# A nanobody against a yeast ADF-H domain protein

The starting design is a 115-residue nanobody (VHH) that sits across a helix and a neighbouring strand of its target, an ADF-H domain-containing protein from Saccharomycetales. All structures and effects on binding here are computed, not measured.

Target: MSNALYSFSEETLQKLRKFRFGSARSDDVQALIYQIDKTTYEIKLDESAESPITSIEELVEELPDNSPRYVVLSYPITLKDGRKSSPLVLVYWLPPTSTQSLRMLYAAALELIREKAGVSKLIEIDDEEDFEDIEEKVL

Starting design: QVQLQESGGGLVQAGGSLRLSCAVSGITSSIASMYWYRQAPGKQRELVAIITRRGILSYADSAKGRFTISRDNTKNTVYLQMDNLKPEDTAVYYCNAHNPDSFYWGQGTQVTVSS

Predicted structure:
Amino acid sequence: MSNALYSFSEETLQKLRKFRFGSARSDDVQALIYQIDKTTYEIKLDESAESPITSIEELVEELPDNSPRYVVLSYPITLKDGRKSSPLVLVYWLPPTSTQSLRMLYAAALELIREKAGVSKLIEIDDEEDFEDIEEKVL
Amino acid sequence: QVQLQESGGGLVQAGGSLRLSCAVSGITSSIASMYWYRQAPGKQRELVAIITRRGILSYADSAKGRFTISRDNTKNTVYLQMDNLKPEDTAVYYCNAHNPDSFYWGQGTQVTVSS
Repeated sequence: MSNALYSFSEETLQKLRKFRFGSARSDDVQALIYQIDKTTYEIKLDESAESPITSIEELVEELPDNSPRYVVLSYPITLKDGRKSSPLVLVYWLPPTSTQSLRMLYAAALELIREKAGVSKLIEIDDEEDFEDIEEKVL
Repeated sequence: QVQLQESGGGLVQAGGSLRLSCAVSGITSSIASMYWYRQAPGKQRELVAIITRRGILSYADSAKGRFTISRDNTKNTVYLQMDNLKPEDTAVYYCNAHNPDSFYWGQGTQVTVSS
């Protein structure tokens, strides 16, 4: 795969790893929002989103309405048999009002961020209302 | 297993047209966003066109105005109509799908545009 265009800082990679291990031990929703720097093509934490994000409502408030984002989301659930699970998923936020160039930019890096975040499940969301069914989607 | 099979490539003179097909199998009730990539010899693979799950279309600057991506859900097939072809469009064209669990790639189909 040709991923030489995009980059991650060591700090970003360490934060992703720490998030993956830490979220497995938490009973709370946790999320990190990532974006692509249009000039450098660096994939990095969205600095406009204050941490920590600990609810879906907070996450939705931090997502821009006209630009894509990558969200690494840990979503604790209690299964029907009483067992607890904390699925770790990548939410691909892709609002319809995003420009064509941003859709192309983010789509081309999607496989890479999914790999670097260490998650296999992808949930594409393009409307805030789609988060209302998030629990069904993470399963 | 999801499987993707491209077809429709070939040799064509500049200014001509080709329609590529990507037959999709193995996806049950999920609708995946679909992508066309191409890779010319010695160059990196580049994204050409997207059709999202909601049917929103996007194109690379090199393809805009000449290529059209479409989907026929009754045939579970994605198309790339390529018009006004140029020698620089010569490449292997790949379709790509992702769904909640994985990314899937086809084997590719060769497009050669002679001047």

Numbering is sequential along each chain, not by an antibody scheme. The binder's CDR2 reaches from the target's helical Gln100, Arg103 and Met104 to its acidic Asp126. CDR1 meets target Ala107 and Glu124, while CDR3 covers target Leu110, Glu111, Arg114, Lys121 and Leu122. In the framework, Leu47 rests on the helix and Gln44 hydrogen-bonds to target Ser2.

## Step 1: Y35V, R54A, P100M

Binder Tyr35 rests on target Ala107, Arg54 forms a salt bridge with target Asp126, and Pro100 shares a backbone hydrogen bond with target Leu122. Once all three are mutated, the binder is predicted to grip much more loosely than the starting design. No reliable pose emerges, and the loss cannot be assigned to one mutation.

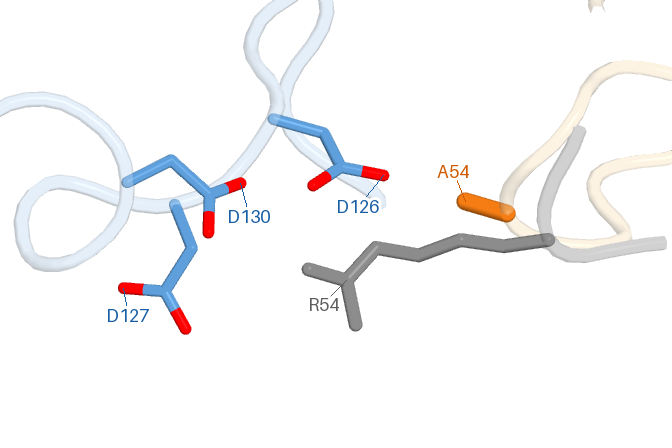
R54A laid onto the starting pose, with the old side chain gray, the new one orange, and target Asp126, Asp127 and Asp130 blue. Here and below, any dashes link polar atoms that lie close in one sampled model; the discussion ignores those that don't recur across predictions.

## Step 2: Y35F

This mutation removes only the hydroxyl from binder Tyr35, which lies against target Ala107. We'd expect binding to be far weaker than the working design's. The variant has no dependable placement. The hydroxyl seems to matter, although the starting contacts do not show why.

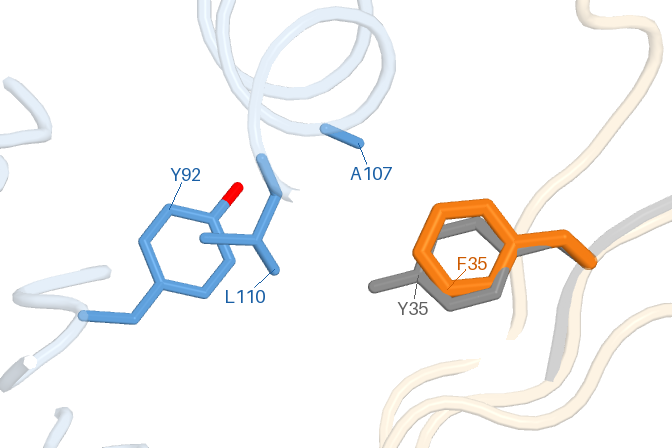
Y35F laid onto the starting pose, beside target Tyr92, Ala107 and Leu110.

## Step 3: S33D

Binder Ser33 hydrogen-bonds to target Glu124. With S33D, the predicted hold loosens sharply, and the pose becomes uncertain. Aspartate probably replaces a hydrogen bond with repulsion between two carboxylates.

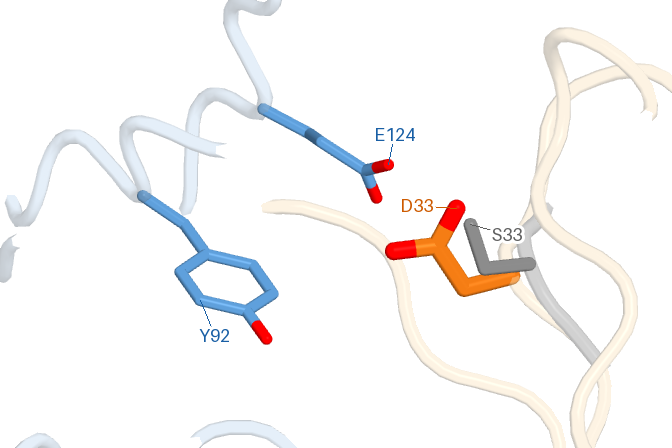
S33D laid onto the starting pose, beside target Tyr92 and Glu124.

## Step 4: R53D, I56F, L57M

In CDR2, Arg53 hydrogen-bonds to the backbone of target Glu124, Ile56 leans on target Pro96 and Arg103, and Leu57 grazes target Gln100. The mutations yield a binder modelled to grip far less firmly, with no trustworthy pose. An aspartate facing an acidic patch is a plausible cause, as is crowding by phenylalanine.

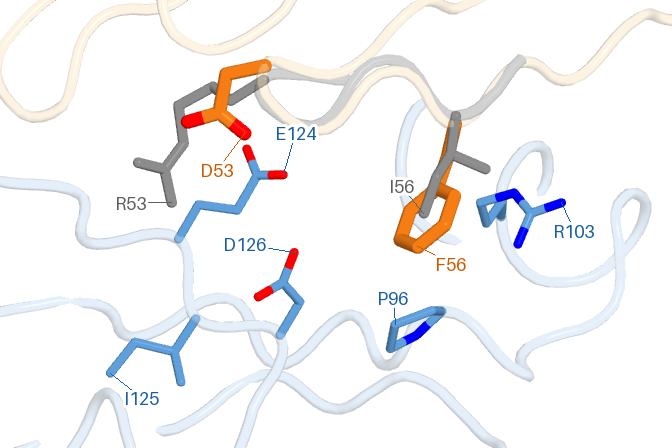
R53D and I56F laid onto the starting pose, beside target Pro96, Arg103, Glu124 and Asp126.

## Step 5: T52R, S58N, P100K

Binder Thr52 brushes target Leu94 and Glu124, Ser58 nestles among target Gln100, Arg103 and Met104, and Pro100 pairs with the backbone of target Leu122. Once these mutations are made, the expected grip is much looser. The pose is unresolved, but the added positive charges may be repelled by target Arg103, Arg114 or Lys121.

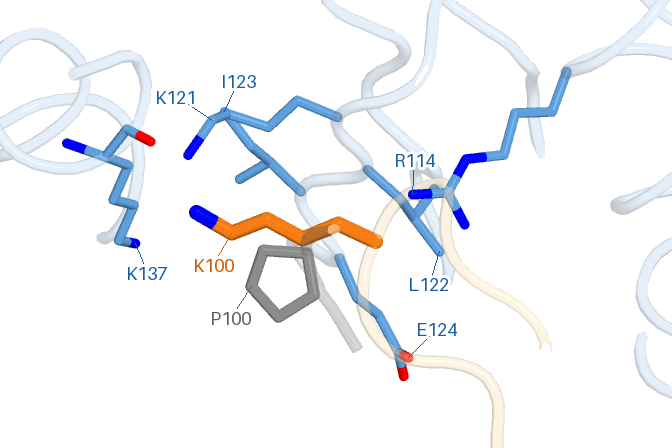
P100K laid onto the starting pose, beside target Arg114, Lys121, Leu122 and Glu124.

## Step 6: S58F

Binder Ser58 hydrogen-bonds to target Arg103 and fits against target Gln100 and Met104. For S58F, we'd expect far weaker binding than the working design's. No convincing pose remains, probably because a ring cannot fit where serine sits so close to the helix.

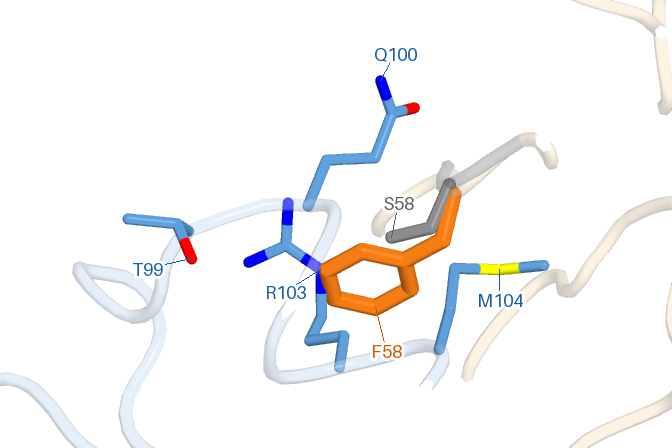
S58F laid onto the starting pose, beside target Gln100, Arg103 and Met104.

## Step 7: R54K, I56V, S102A

Binder Arg54 pairs with target Asp126, Ile56 contacts target Pro96 and Arg103, and Ser102 skims target Arg114. These conservative mutations yield a binder predicted to grip more firmly, and it becomes the working design.

Lys54 keeps the salt bridge, Val56 rests on target Arg103 alone, and Ala102 stays peripheral. Binder Asp101 gains a backbone hydrogen bond to target Arg114. Smaller side chains may let the loops settle better, though no single mutation can take the credit.

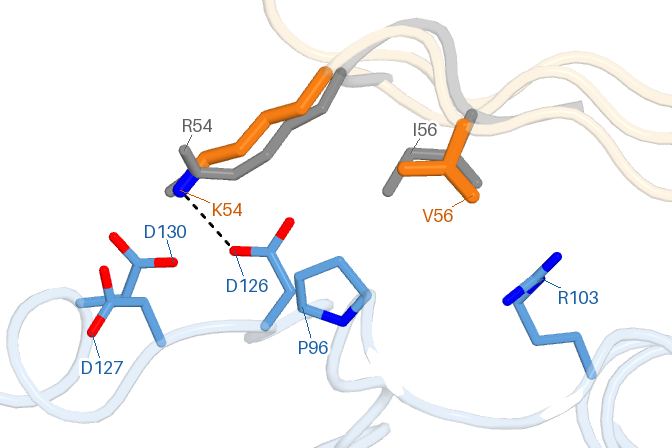
R54K and I56V beside target Pro96, Arg103, Asp126, Asp127 and Asp130.

## Step 8: Y35V

In the working design, Tyr35 lightly touches target Tyr92, Ala107, Leu110 and Glu124. Once it becomes valine, the binder is expected to grip more loosely. Val35 makes no lasting contact, and binder His98 loses its packing against target Leu122. The large ring may fill space that supports neighbouring contacts.

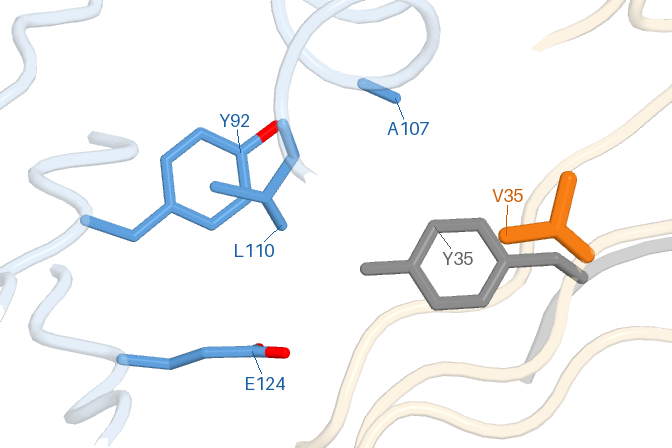
Y35V beside target Tyr92, Ala107, Leu110 and Glu124.

## Step 9: N99D

Binder Asn99 makes only glancing contact with target Arg114 and Leu122. For N99D, we'd expect stronger binding than the working design's, and the mutation is carried forward.

Asp99 remains marginal, but contacts shift elsewhere. Binder Ser33 adds a backbone hydrogen bond to target Glu124, Ile50 settles against target Arg103, and Trp105 hydrogen-bonds to target Glu111. Binder Leu47 lifts off target Ala107 and Ala108. The negative charge may complement target Arg114 and subtly reseat the binder.

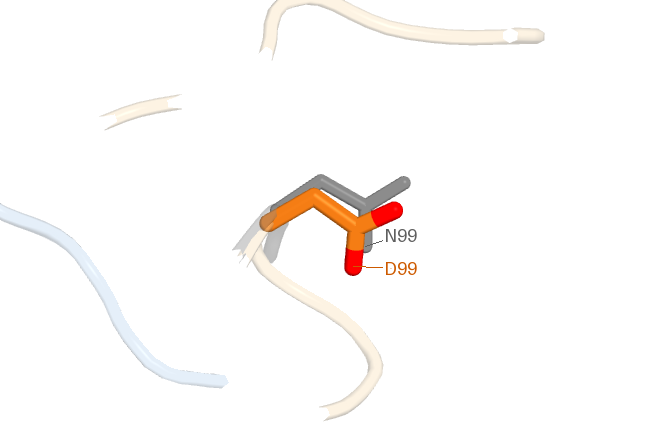
N99D, with no target residue close enough to be drawn.

## Step 10: L57Y, D99L, A102Y

Binder Leu57 grazes target Gln100 and Arg103, Asp99 skims target Arg114 and Leu122, and Ala102 just reaches the same arginine. With these mutations, the computed hold loosens greatly.

The larger side chains gain no firm contacts. Binder Ala32 and the Ser33 backbone disengage from target Glu124, and Ile50 from target Arg103. Losing the charge at position 99 may undo the reseating, though added bulk could also contribute.

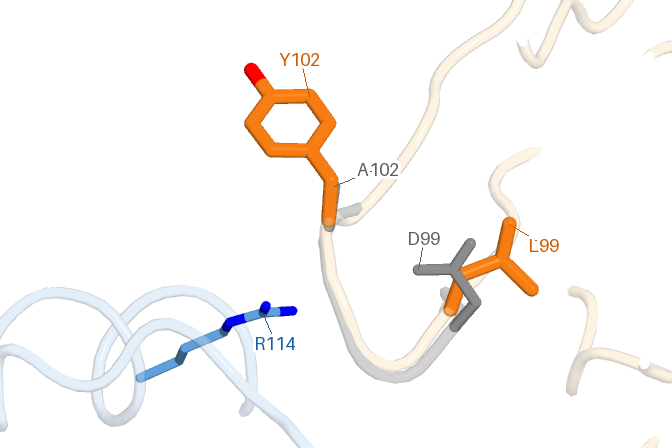
D99L and A102Y beside target Arg114.

## Step 11: I50E, A102H

Binder Ile50 lies against target Arg103 and Met104, while Ala102 brushes target Arg114. The pair of mutations yields a binder predicted to grip far less firmly.

Glu50 forms a salt bridge with target Arg103, His102 stays peripheral, and Leu47 returns to target Ala107 and Ala108. However, binder Ala32 and the Ser33 backbone lose target Glu124, and Arg53 loses a salt bridge to target Asp126. The new ion pair probably cannot repay the cost of burying a charge where nonpolar packing was.

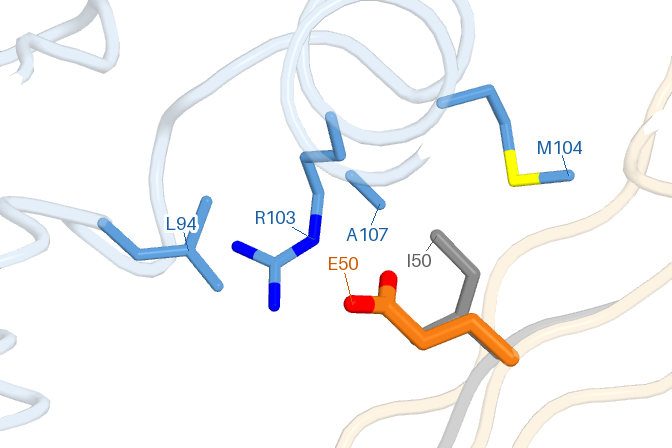
I50E beside target Leu94, Arg103, Met104 and Ala107.

## Step 12: Y35F, D99S

Binder Tyr35 now rests on target Ala107, and Asp99 lightly touches target Arg114 and Leu122. Once both are mutated, the modelled grip is looser than the working design's.

Phe35 only grazes target Ala107, and Ser99 remains marginal. Binder Ala32 and the Ser33 backbone again lose target Glu124, and Arg53 moves its salt bridge there from target Asp126. Either the missing hydroxyl or the missing charge could be responsible.

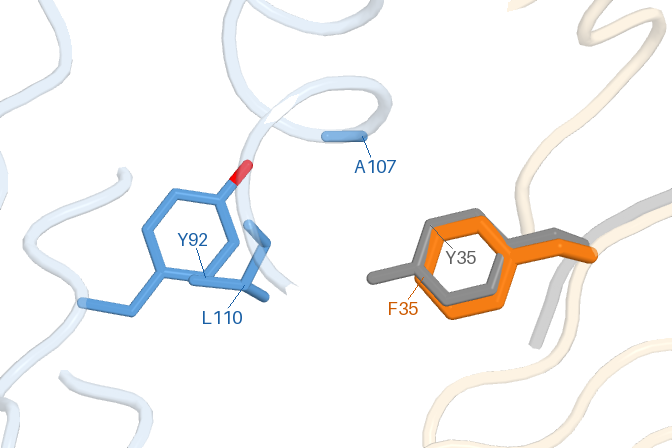
Y35F beside target Tyr92, Ala107 and Leu110.

## Step 13: T52D, P100G, A102D

Binder Thr52 brushes target Leu94 and Glu124, the Pro100 backbone hydrogen-bonds to target Arg114 and Leu122, and Ala102 skims that arginine. For this variant, we'd expect weaker binding.

Asp52 gains a salt bridge with target Arg103, but Asp102 forms none, and Gly100 keeps only the bond to target Leu122. Binder Leu47 regains its wider helix packing, while Ala32, Ser33 and Ile50 lose the same contacts as in step 10. Glycine may make CDR3 too flexible, although its effect is not isolated.

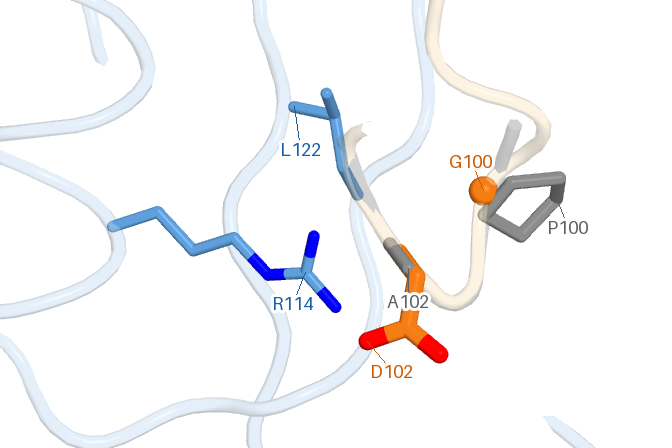
P100G and A102D beside target Arg114 and Leu122.

## Step 14: Y35D, Y59I, D101T

Binder Tyr35 contacts target Ala107, and the Tyr59 backbone hydrogen-bonds to target Gln100. Binder Asp101 has a salt bridge with target Lys121 and a backbone bond to target Arg114. With the three mutations, the predicted hold loosens.

Both backbone bonds survive, but Thr101 lacks the salt bridge and Asp35 finds no stable partner. Binder Arg53 loses its bridges to target Asp126 and Asp130, and His98 leaves target Leu110, though Ile50 reaches target Ala107. Removing the ring at position 35 is a likely contributor, given step 8.

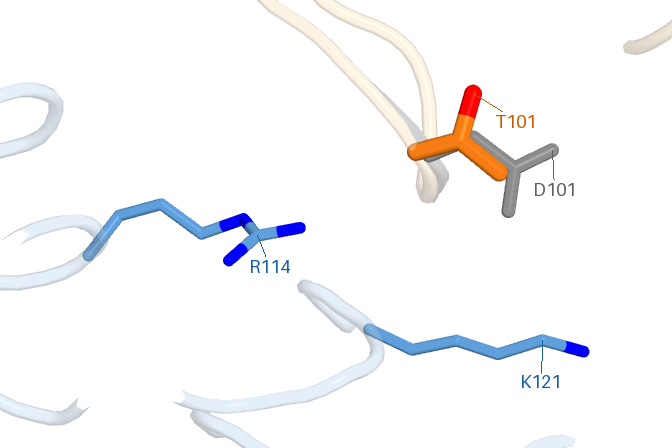
D101T beside target Arg114 and Lys121.

## Step 15: Y59F, D101L

Binder Tyr59 meets target Gln100 through its backbone, and Asp101 engages target Arg114 and Lys121. The mutations yield a binder expected to grip about as firmly, and the working design stays as it is.

Phe59 retains the backbone bond. Leu101 gives up both polar contacts and lies against target Lys121 instead. Packing along the lysine's hydrocarbon stem may make up for the lost charge pair.

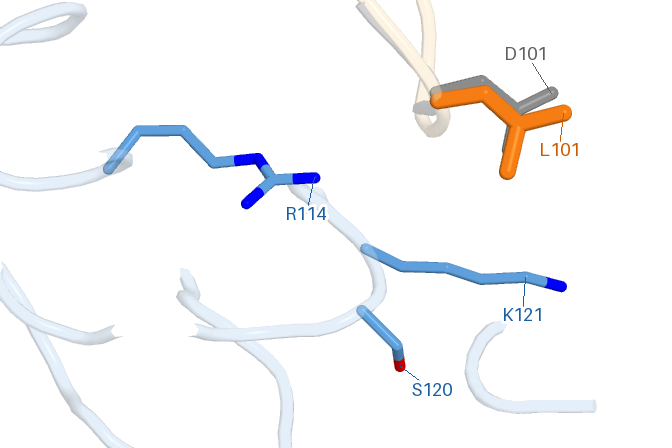
D101L beside target Arg114, Ser120 and Lys121.

## Step 16: A32G, M34E

Binder Ala32 rests against target Glu124, while Met34 has no persistent target contact. Once both mutations are made, the binder is predicted to grip more tightly, and both are kept.

Gly32 only grazes target Glu124, which binder Arg53 now packs against, and Glu34 stays out of contact. Removing the methyl group may make room for the arginine, but the contacts reveal no role for Glu34.

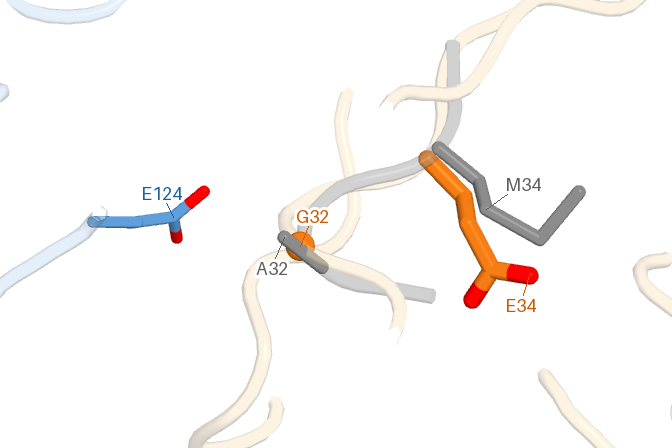
A32G and M34E beside target Glu124.

## The final design

The best design comes from step 16 and carries A32G, M34E, R54K, I56V, N99D and S102A. Its interface is modelled with confidence, and its predicted binding is far stronger than the starting design's.

Final design: QVQLQESGGGLVQAGGSLRLSCAVSGITSSIGSEYWYRQAPGKQRELVAIITRKGVLSYADSAKGRFTISRDNTKNTVYLQMDNLKPEDTAVYYCNAHDPDAFYWGQGTQVTVSS

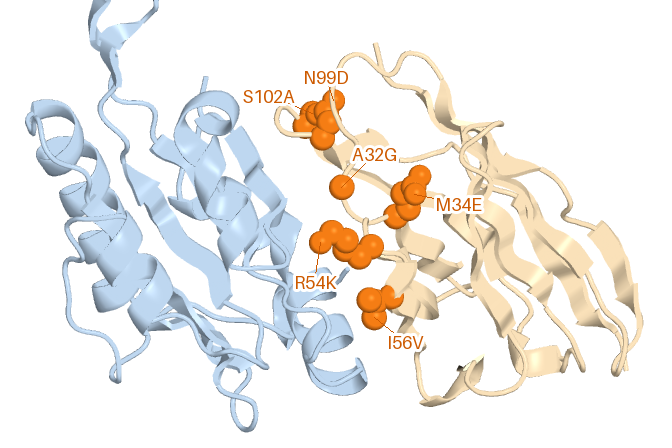
The final complex, with the target pale blue, the binder pale orange, and side chains that differ from the start as orange spheres.

## What this target wants from a binder

At the target's acidic patch of Glu124, Asp126, Asp127 and Asp130, the predictions favor positive side chains at binder positions 53 and 54, with a small, neutral hydrogen-bond donor at 33.

Along the target helix, they favor tyrosine at binder position 35, aliphatic residues at 47, 50 and 56, and a compact serine at 58. Binder His98 and Phe103 cover target Leu110 and Leu122, though neither was varied.

Near target Arg114 and Lys121, they favor aspartate at binder position 99 and retaining Pro100, whose backbone bonds to the target strand. Binder position 101 appears to accept aspartate or leucine, and 59 either tyrosine or phenylalanine.

The predictions argue against an acid at binder position 33, a bulky ring at 58, and trimming Tyr35 even by its hydroxyl. Variants that gain a salt bridge to target Arg103 while losing binder Ile50's packing against it are also disfavored, so a new contact should be weighed against what the rest of the interface gives up.